# Side-chain changes in a nanobody against a Solirubrobacterales HPr domain protein

The target is an HPr domain-containing protein from Solirubrobacterales, and the sequence used may be just one domain of it. The binding site combines a short strand near the N-terminus, the helix that follows it and a helix near the C-terminus.

Target sequence: MSNDVPMMCSLSAGDLRVRLAEMADLGRTALQTTRIEPLQAQLRFAAGAGVRDRVDAIVVAEAQCCSFLEMRATAEPDTVVLTIDARAGAEVVLAGLVDAFRGEPPTS

Starting nanobody, 124 residues: QVQLVESGGGLVQPGGSLRLSCAASGFTSRIKTMAWFRQAPGKEREGVSWLLPGLAIATYVDSVKDRFTISRHNANNTVYLQMNMLKPEDTAIYYCAALFRLAVFEDPEKYDYWGQGTQVTVSS

A model of the two together, with the target as the first chain:
């Protein structure tokens, strides 16, 4: 029985550091608002050169790591909206993913 | 305050397996990164594996990749390190550590909380 092994993806330390930095940078430079409920979050990013592509890349990368989240990016005038839906039991993963976008700016 | 308590260490033959546990209590909702470190006799404490439970992502140093698996049980704030194909060079005291940031720090001085350690000995 493997009931004590949660669903989890493994990355090299280097790839993980790049993922964390990209999420934090995108949040610092483009994130406007977040709406967070236990099983759904919406993050709104200012539209700009490359922002949609960066959000899409994160959606693809997270889909490879976590099947309990459904992520989709949609465009509105001037914003890119990332919607994240979580299955029951994945509330912590949803909150952690939102927190990765809310990371503190690098110390200058 | 966070308290971390390791268990599961012991003596095992080369090629064997052990599973370490790290039970966390206190302000566990603030923990963003859990890590296992180890310290062999005469050596400095070194990182082994990191778990970022809020991202469902784990990482490992190269020397244990494919042999060790870090995981967390959802219900009980316990992190596990499954150690397979153990070698004599894995002999060390293994420590659980916690951090209130999303980061993979190899420097032990960056970590806020530590357990007491559990001894793993791999010997014929």
């Amino acid at each position: 029985m493997s009931n004590d092994v949660p669903m989890m993806c493994s990355l090299s330390a280097g790839d993980l550091r790049v993922r964390l930095a990209e999420m934090a940078d995108l949040g610092r430079t483009a994130l406007q608002t977040t709406r967070i409920e236990p099983l759904q979050a919406q993050l709104r990013f200012a539209a700009g050169a490359g922002v949609r592509d960066r959000v899409d890349a994160i959606v693809v990368a997270e889909a490879q790591c976590c099947s309990f989240l459904e992520m989709r990016a949609t465009a509105e005038p001037d914003t890119v909206v990332l919607t994240i839906d979580a299955r029951a039991g994945a509330e912590v993963v949803l909150a952690g993913l939102v927190d990765a976008f809310r990371g503190e700016p690098p110390t200058s | 305050q966070v308290q971390l308590v390791e268990s599961g260490g012991g003596l095992v033959q080369p090629g064997g397996s052990l599973r370490l546990s790290c039970a966390a209590s206190g302000f566990t909702s603030r923990i963003k990164t859990m890590a296992w470190f180890r310290q062999a006799p005469g050596k400095e404490r070194e990182g082994v594996s990191w778990l970022l439970p809020g991202l469902a992502i784990a990482t490992y140093v190269d020397s244990v990749k494919d042999r060790f698996t870090i995981s967390r049980h959802n219900a009980n704030n316990t992190v596990y390190l499954q150690m397979n194909m153990l070698k004599p060079e894995d002999t060390a005291i293994y420590y659980c550590a916690a951090l209130f940031r999303l980061a993979v720090f190899e420097d032990p001085e960056k970590y806020d909380y530590w357990g007491q350690g559990t001894q793993v000995t791999v010997s014929s």

Numbering runs sequentially along each chain and follows no antibody scheme. Every structure and outcome here is a computed prediction, and none is a binding measurement.

In the starting model, the binder's CDR2 pairs backbone to backbone with target Cys9 and Leu11, while CDR3 lies against target Leu16, Arg17 and Ala100. Binder Lys32, in CDR1, forms a salt bridge with target Asp99.

Each mutant is compared with the parent sequence, meaning the best design so far. Changed residues always belong to the binder, and the residues they touch belong to the target.

## Leu102 to Tyr

Leu102, in CDR3, rests against target Ala100. With tyrosine there, computed binding goes up, and the mutant becomes the parent sequence.

The ring keeps Ala100 and reaches Leu20, and the tyrosine hydrogen-bonds to the Gly96 backbone. Binder Leu55 and Ala56 also gain contacts, with Gly96 and Val93 respectively. An aromatic ring probably spans the two helices better than leucine can.

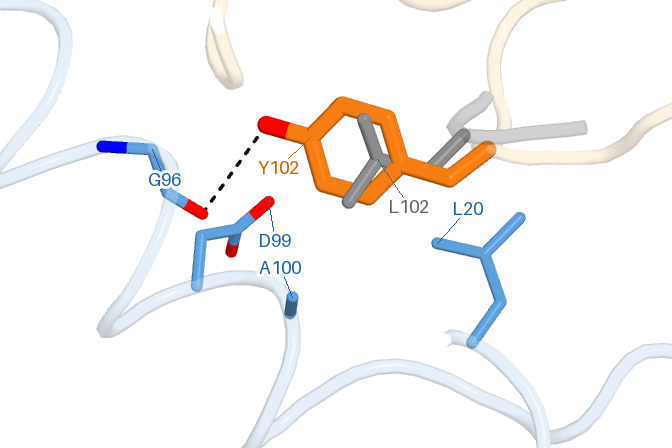
Leu102 to Tyr near target Leu20, Gly96, Asp99 and Ala100, with the old side chain gray, the new one orange and target residues blue. The close-ups each come from a single predicted structure, whose polar contacts are dashed; some don't hold up in repeat predictions, and the text doesn't count them.

## Gly54 to Asn and Ala58 to Gln

Both positions are in CDR2. Gly54 only grazes target Val92, Val93, Gly96 and Leu97, while Ala58 touches Met8 and makes backbone hydrogen bonds with Cys9 and Leu11. Computed binding goes up sharply, and both changes are carried forward.

Asn54 settles against Val92, and Gln58 adds Ser10 while preserving the strand pairing. Binder Tyr102 gains a hydrogen bond to Asp99, though binder Leu52 loses Leu16. The larger side chains may cover more of the site, but the gain cannot be assigned to either alone.

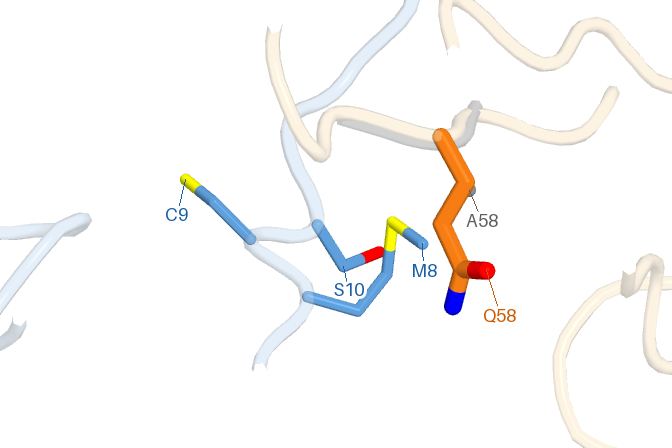
Ala58 to Gln beside target Met8, Cys9 and Ser10.

## Leu55 to Glu

Leu55, in CDR2, lies against target Gly96, Leu97 and Ala100. Glutamate sends computed binding far down, so leucine stays.

The model no longer places the nanobody with confidence. Burying a carboxylate against this nonpolar helix face would probably cost hydration with little in return.

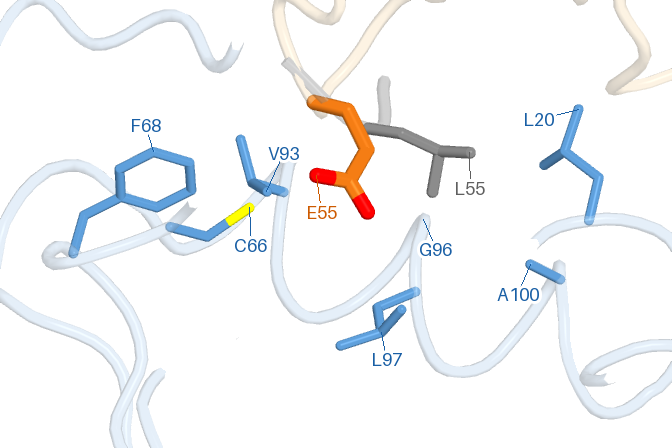
Leu55 to Glu, laid onto the parent's pose, near target Val93, Gly96, Leu97 and Ala100.

## Val104 to Pro

Val104, in CDR3, touches target Leu16 and Arg17, and its backbone hydrogen-bonds to Arg17. Computed binding goes down steeply, and the change is dropped.

Proline keeps these interactions and adds Leu20, and binder Leu52 regains Leu16, so the contacts do not explain the loss. Proline's restricted backbone may suit this loop poorly.

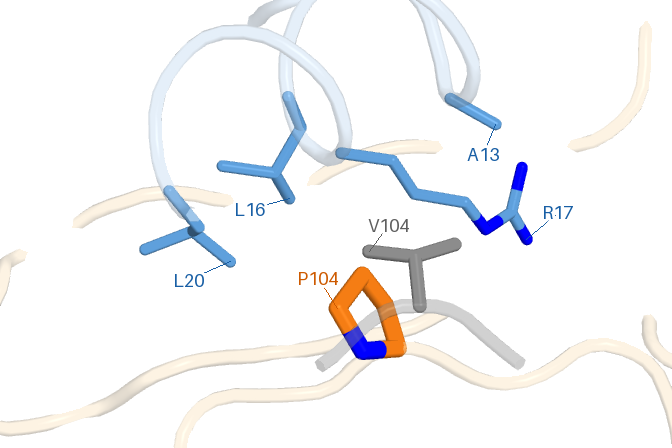
Val104 to Pro beside target Ala13, Leu16, Arg17 and Leu20.

## Gln58 to Ala and Tyr102 to Leu

These changes restore two starting residues. Gln58 covers target Met8 and Ser10 and pairs with the strand, while Tyr102 touches Leu20, Asp99 and Ala100 and hydrogen-bonds to Gly96 and Asp99. The result is a large drop in computed binding, and the parent sequence stands.

Ala58 has no stable contact, and Leu102 reaches only Ala100. Binder Leu55 also loses Ala100, and binder Ile57 loses Leu11. Both loops appear to loosen, although the share due to each change is unknown.

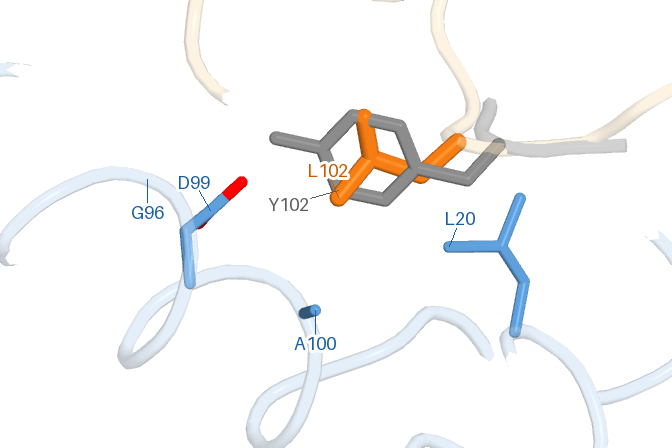
Tyr102 to Leu near target Leu20, Gly96, Asp99 and Ala100.

## Ile57 to Met

Ile57, in CDR2, sits against target Leu11 and Leu16. Methionine takes computed binding up and joins the parent sequence.

Met57 retains only Leu16, so added contact is not the explanation. Its flexible, unbranched chain may simply fit more easily beside the paired strands.

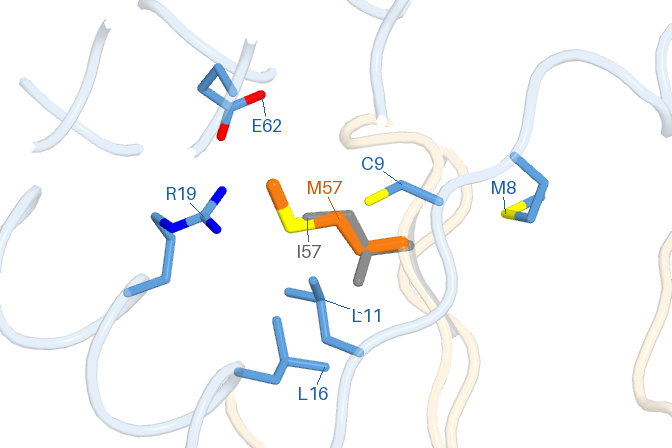
Ile57 to Met near target Cys9, Leu11, Leu16, Arg19 and Glu62.

## Ala56 to Val

Ala56, in CDR2, makes a backbone hydrogen bond with target Cys9 and nestles against Phe68 and Val93. Computed binding goes down a long way, so alanine is retained.

Valine keeps those contacts and adds Met7 and Met8, while binder Glu106 stops packing against Arg17. The space may be too tight for a branched side chain, which could shift the nanobody.

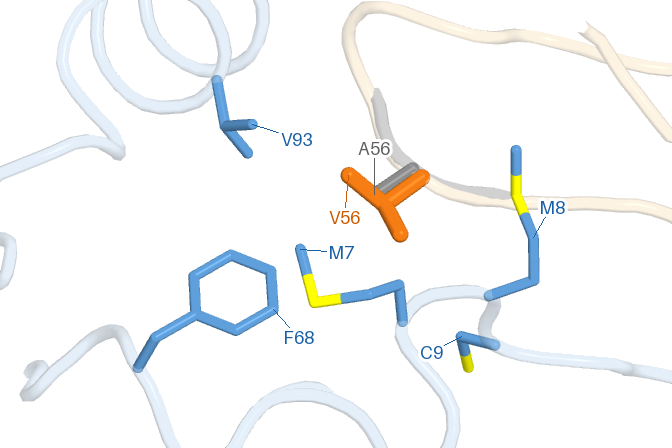
Ala56 to Val among target Met7, Met8, Cys9, Phe68 and Val93.

## Leu55 to Pro

Leu55 covers target Gly96, Leu97 and Ala100 in the parent sequence. With proline, computed binding goes down heavily, and the mutant is set aside.

No reliable bound arrangement emerges. Proline probably lacks the reach to cover the helix and may also distort the loop just before its paired strand.

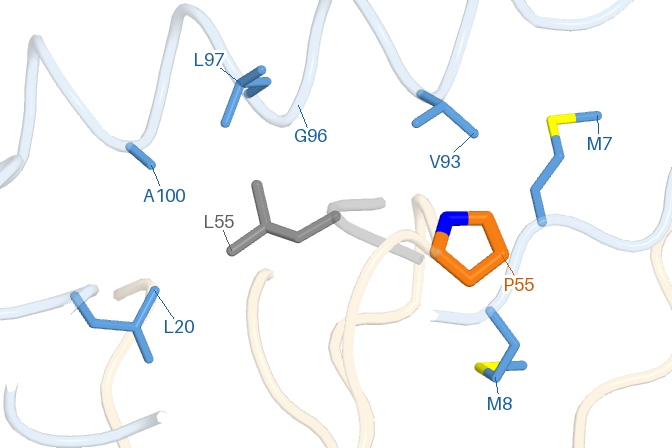
Leu55 to Pro near target Val93, Gly96, Leu97 and Ala100.

## Ala56 to Thr and Arg101 to Lys

Ala56 bonds to the target Cys9 backbone and touches Phe68 and Val93, while Arg101, in CDR3, just brushes Glu104 and Thr107. Together the changes bring computed binding far down, and neither is kept.

Thr56 holds Cys9 and Val93 but loses Phe68, and Lys101 makes no lasting contact. Threonine is branched like valine, so crowding at 56 is plausible, but Lys101 may contribute too.

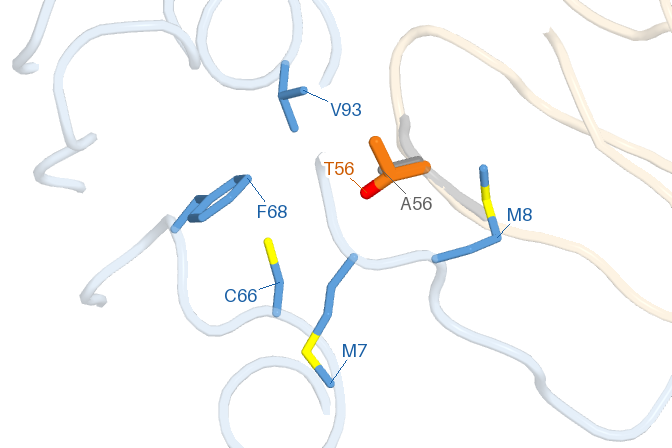
Ala56 to Thr near target Met7, Met8, Phe68 and Val93.

## Tyr102 to Lys

Tyr102 lies across target Leu20, Asp99 and Ala100 and hydrogen-bonds to Asp99. Computed binding goes down markedly, and tyrosine stays.

Lys102 still touches Leu20 and Ala100 and forms a salt bridge with Asp99, but binder Lys32 loses its own bridge to that residue. The mutant seems to trade one ion pair for another while giving up the ring's broad surface.

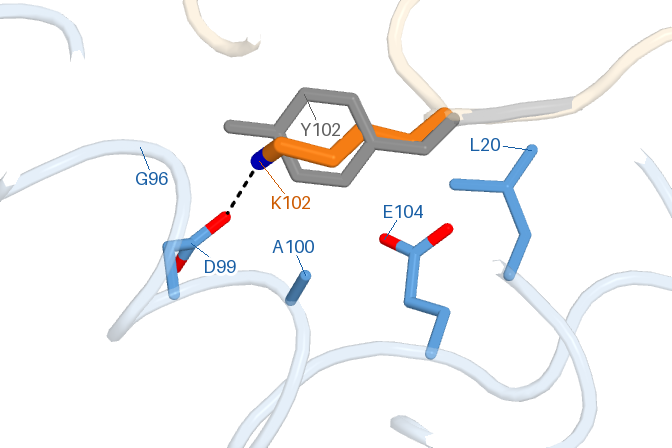
Tyr102 to Lys near target Leu20, Asp99, Ala100 and Glu104.

## Glu106 to Gln

Glu106, in CDR3, leans on target Arg17 and forms a salt bridge with it. Computed binding holds about level, and the parent sequence is unchanged.

Gln106 makes only glancing contact with Arg17. The bridge apparently adds little, as is common for ion pairs exposed to water.

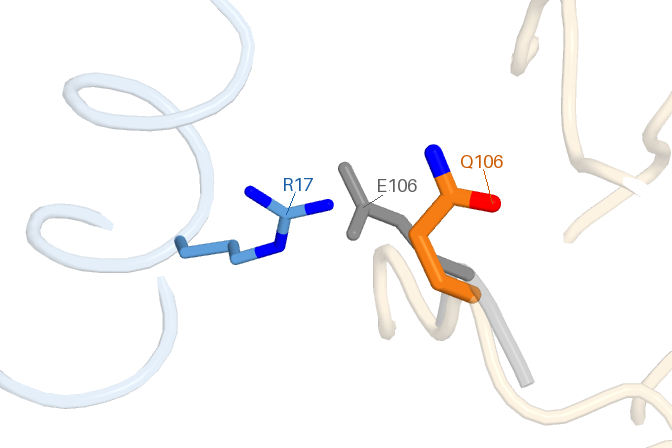
Glu106 to Gln beside target Arg17.

## Leu55 to Thr

Leu55 contacts target Gly96, Leu97 and Ala100. Threonine brings computed binding down and is not adopted.

Thr55 keeps Gly96 and Leu97 but loses Ala100, and binder Glu106 no longer packs against Arg17. The loss is milder than with glutamate or proline, perhaps because a short, neutral side chain still covers part of the patch.

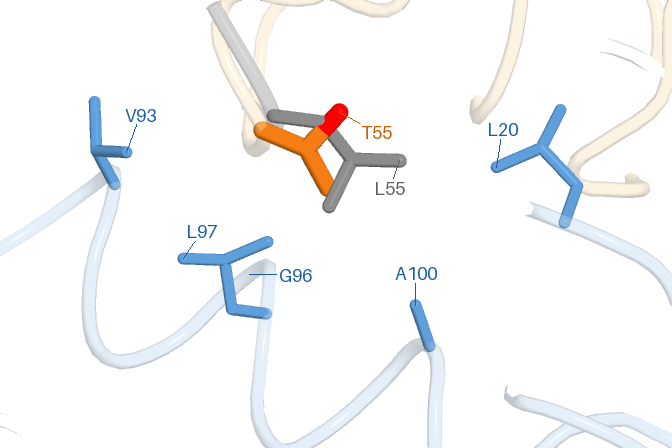
Leu55 to Thr near target Gly96, Leu97 and Ala100.

## Asn54 to Arg and Leu55 to Gly

Asn54 touches target Val92, and Leu55 covers Gly96, Leu97 and Ala100. Computed binding goes far down, and both changes are discarded.

The predicted placement becomes uncertain. Removing the leucine side chain could be enough, given the other mutants at 55, but the effect of Arg54 cannot be separated.

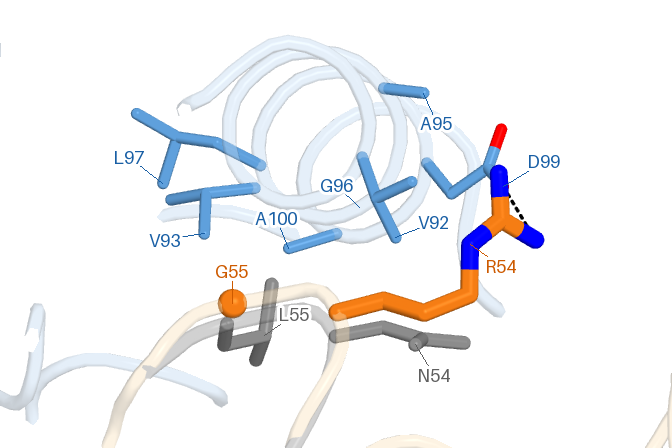
Asn54 to Arg and Leu55 to Gly near target Val92, Val93, Gly96, Leu97 and Ala100.

## Ala56 to Trp and Val104 to Ile

Ala56 pairs with target Cys9 and touches Phe68 and Val93, while Val104 contacts Leu16 and Arg17. This mutant takes computed binding down sharply, leaving the parent sequence in place.

Trp56 adds Met7 and Met8 but loses the Cys9 backbone bond, and Ile104 adds Leu20. Binder Tyr102 loses Leu20 and its hydrogen bond to Asp99. The bulky indole may pry the strands apart, though isoleucine could share the blame.

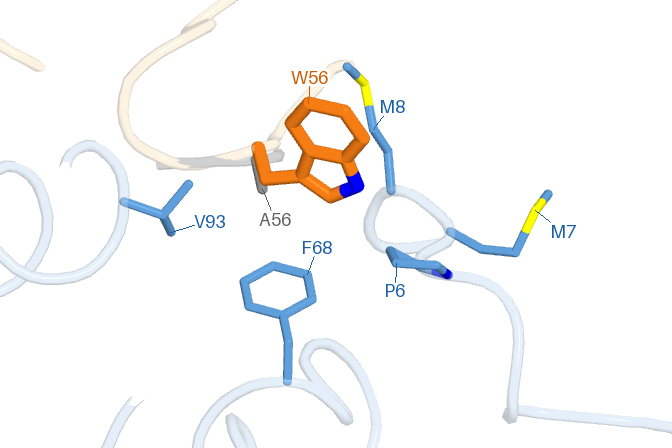
Ala56 to Trp near target Pro6, Met7, Met8, Phe68 and Val93.

## Arg30 to Glu

Arg30, in CDR1, has no consistent contact with the target. Reversing its charge leaves computed binding about the same, and the change is not carried forward.

Glu30 also stays clear of the target. Elsewhere, binder Arg101, Phe105 and Lys110 gain contacts with target Glu104, Pro106 and Thr107 respectively. These lie on the C-terminal tail, which may be too mobile to offer much.

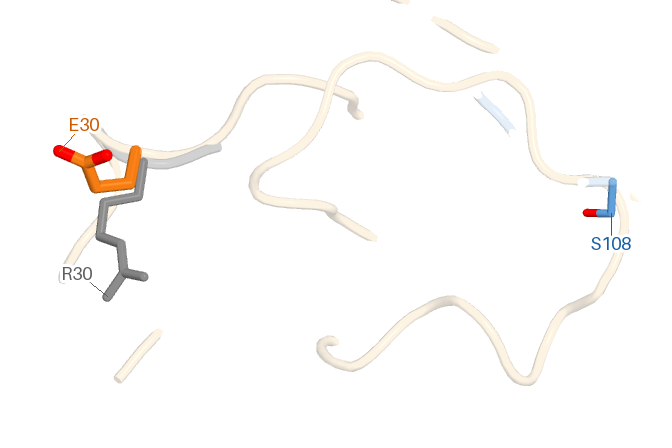
Arg30 to Glu, shown with target Ser108.

## Tyr102 to Phe

Tyr102 covers target Leu20, Asp99 and Ala100, with a hydrogen bond to Asp99. Computed binding is essentially unmoved, so the parent sequence keeps tyrosine.

Phe102 touches the same residues without the hydrogen bond. Taken with the leucine and lysine results, this suggests that the ring matters more than the hydroxyl.

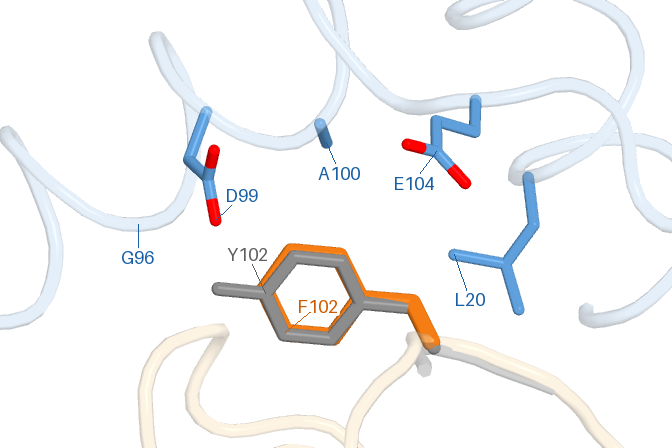
Tyr102 to Phe near target Leu20, Gly96, Asp99 and Ala100.

## Met57 to Val and Gln58 to Ala

Met57 touches target Leu16, while Gln58 covers Met8 and Ser10 and pairs with Cys9 and Leu11. Computed binding goes down, and neither change is retained.

Val57 contacts Cys9, Leu11 and Leu16, and Ala58 keeps Met8 and the backbone bonds but loses Ser10. Renewed branching at 57, the shorter side chain at 58, or both could be responsible.

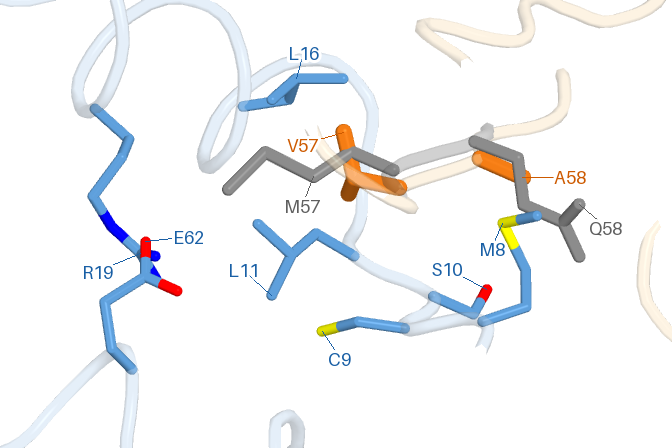
Met57 to Val and Gln58 to Ala near target Met8, Cys9, Ser10, Leu11 and Leu16.

## Val104 to Ile

Val104 rests on target Leu16 and Arg17, with a backbone hydrogen bond to Arg17. Isoleucine on its own moves computed binding down, so valine stays.

Like proline, Ile104 keeps these interactions and adds Leu20, which leaves the loss without an obvious cause. The drop is smaller than when Trp56 accompanies it, suggesting that tryptophan carries a cost of its own.

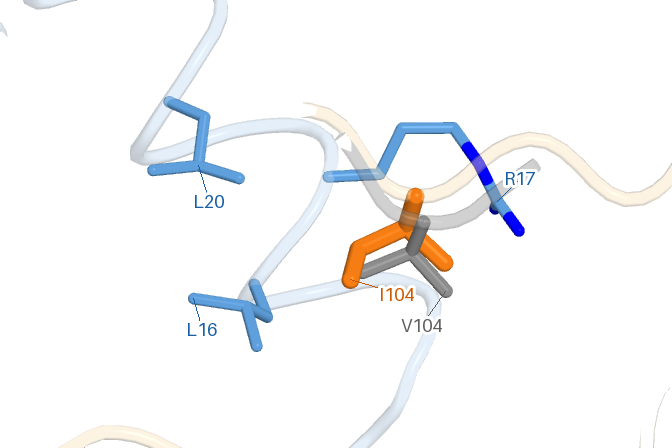
Val104 to Ile beside target Leu16, Arg17 and Leu20.

## The resulting design

The best design overall combines Gly54 to Asn, Ile57 to Met, Ala58 to Gln and Leu102 to Tyr. Its computed binding is far above that of the starting nanobody, and its interface is predicted with confidence.

Final sequence: QVQLVESGGGLVQPGGSLRLSCAASGFTSRIKTMAWFRQAPGKEREGVSWLLPNLAMQTYVDSVKDRFTISRHNANNTVYLQMNMLKPEDTAIYYCAALFRYAVFEDPEKYDYWGQGTQVTVSS

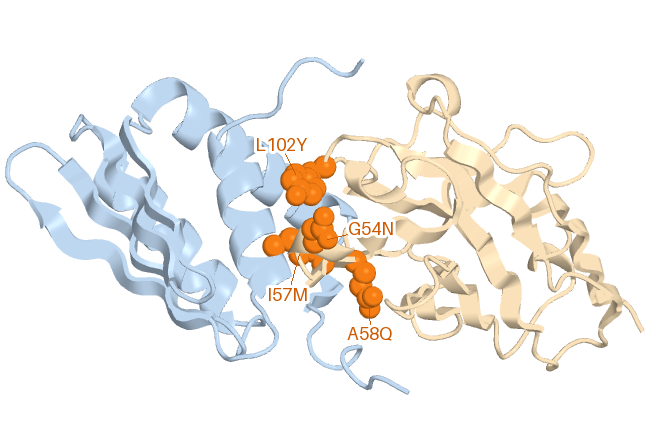
The whole final complex, with the target pale blue, the binder pale orange and side chains that differ from the start shown as orange spheres.

## What this target wants from a binder

The predictions favor a CDR2 that pairs with the target strand, using the backbones of binder residues 56 and 58 against Cys9 and Leu11. Binder Thr59 and the Lys32 salt bridge to Asp99 also persist in the final model, though neither position is varied.

Around that pairing, the models prefer leucine at binder position 55 to cover target Gly96, Leu97 and Ala100, and a small alanine at 56 against Phe68 and Val93. Methionine does better than isoleucine at 57. Asn54 and Gln58 are favored as a pair, with their separate contributions unresolved.

In CDR3, the predictions favor an aromatic ring at 102, either tyrosine or phenylalanine, across target Leu20, Asp99 and Ala100. Valine is preferred at 104, against Leu16 and Arg17. The charges at binder positions 30 and 106 appear to matter little.

The models argue against glutamate, proline or a short side chain at 55, extra bulk at 56, leucine or lysine at 102, and proline or isoleucine at 104. Several mutants gain contacts while computed binding goes down, so fit looks like a better guide here than the amount of contact.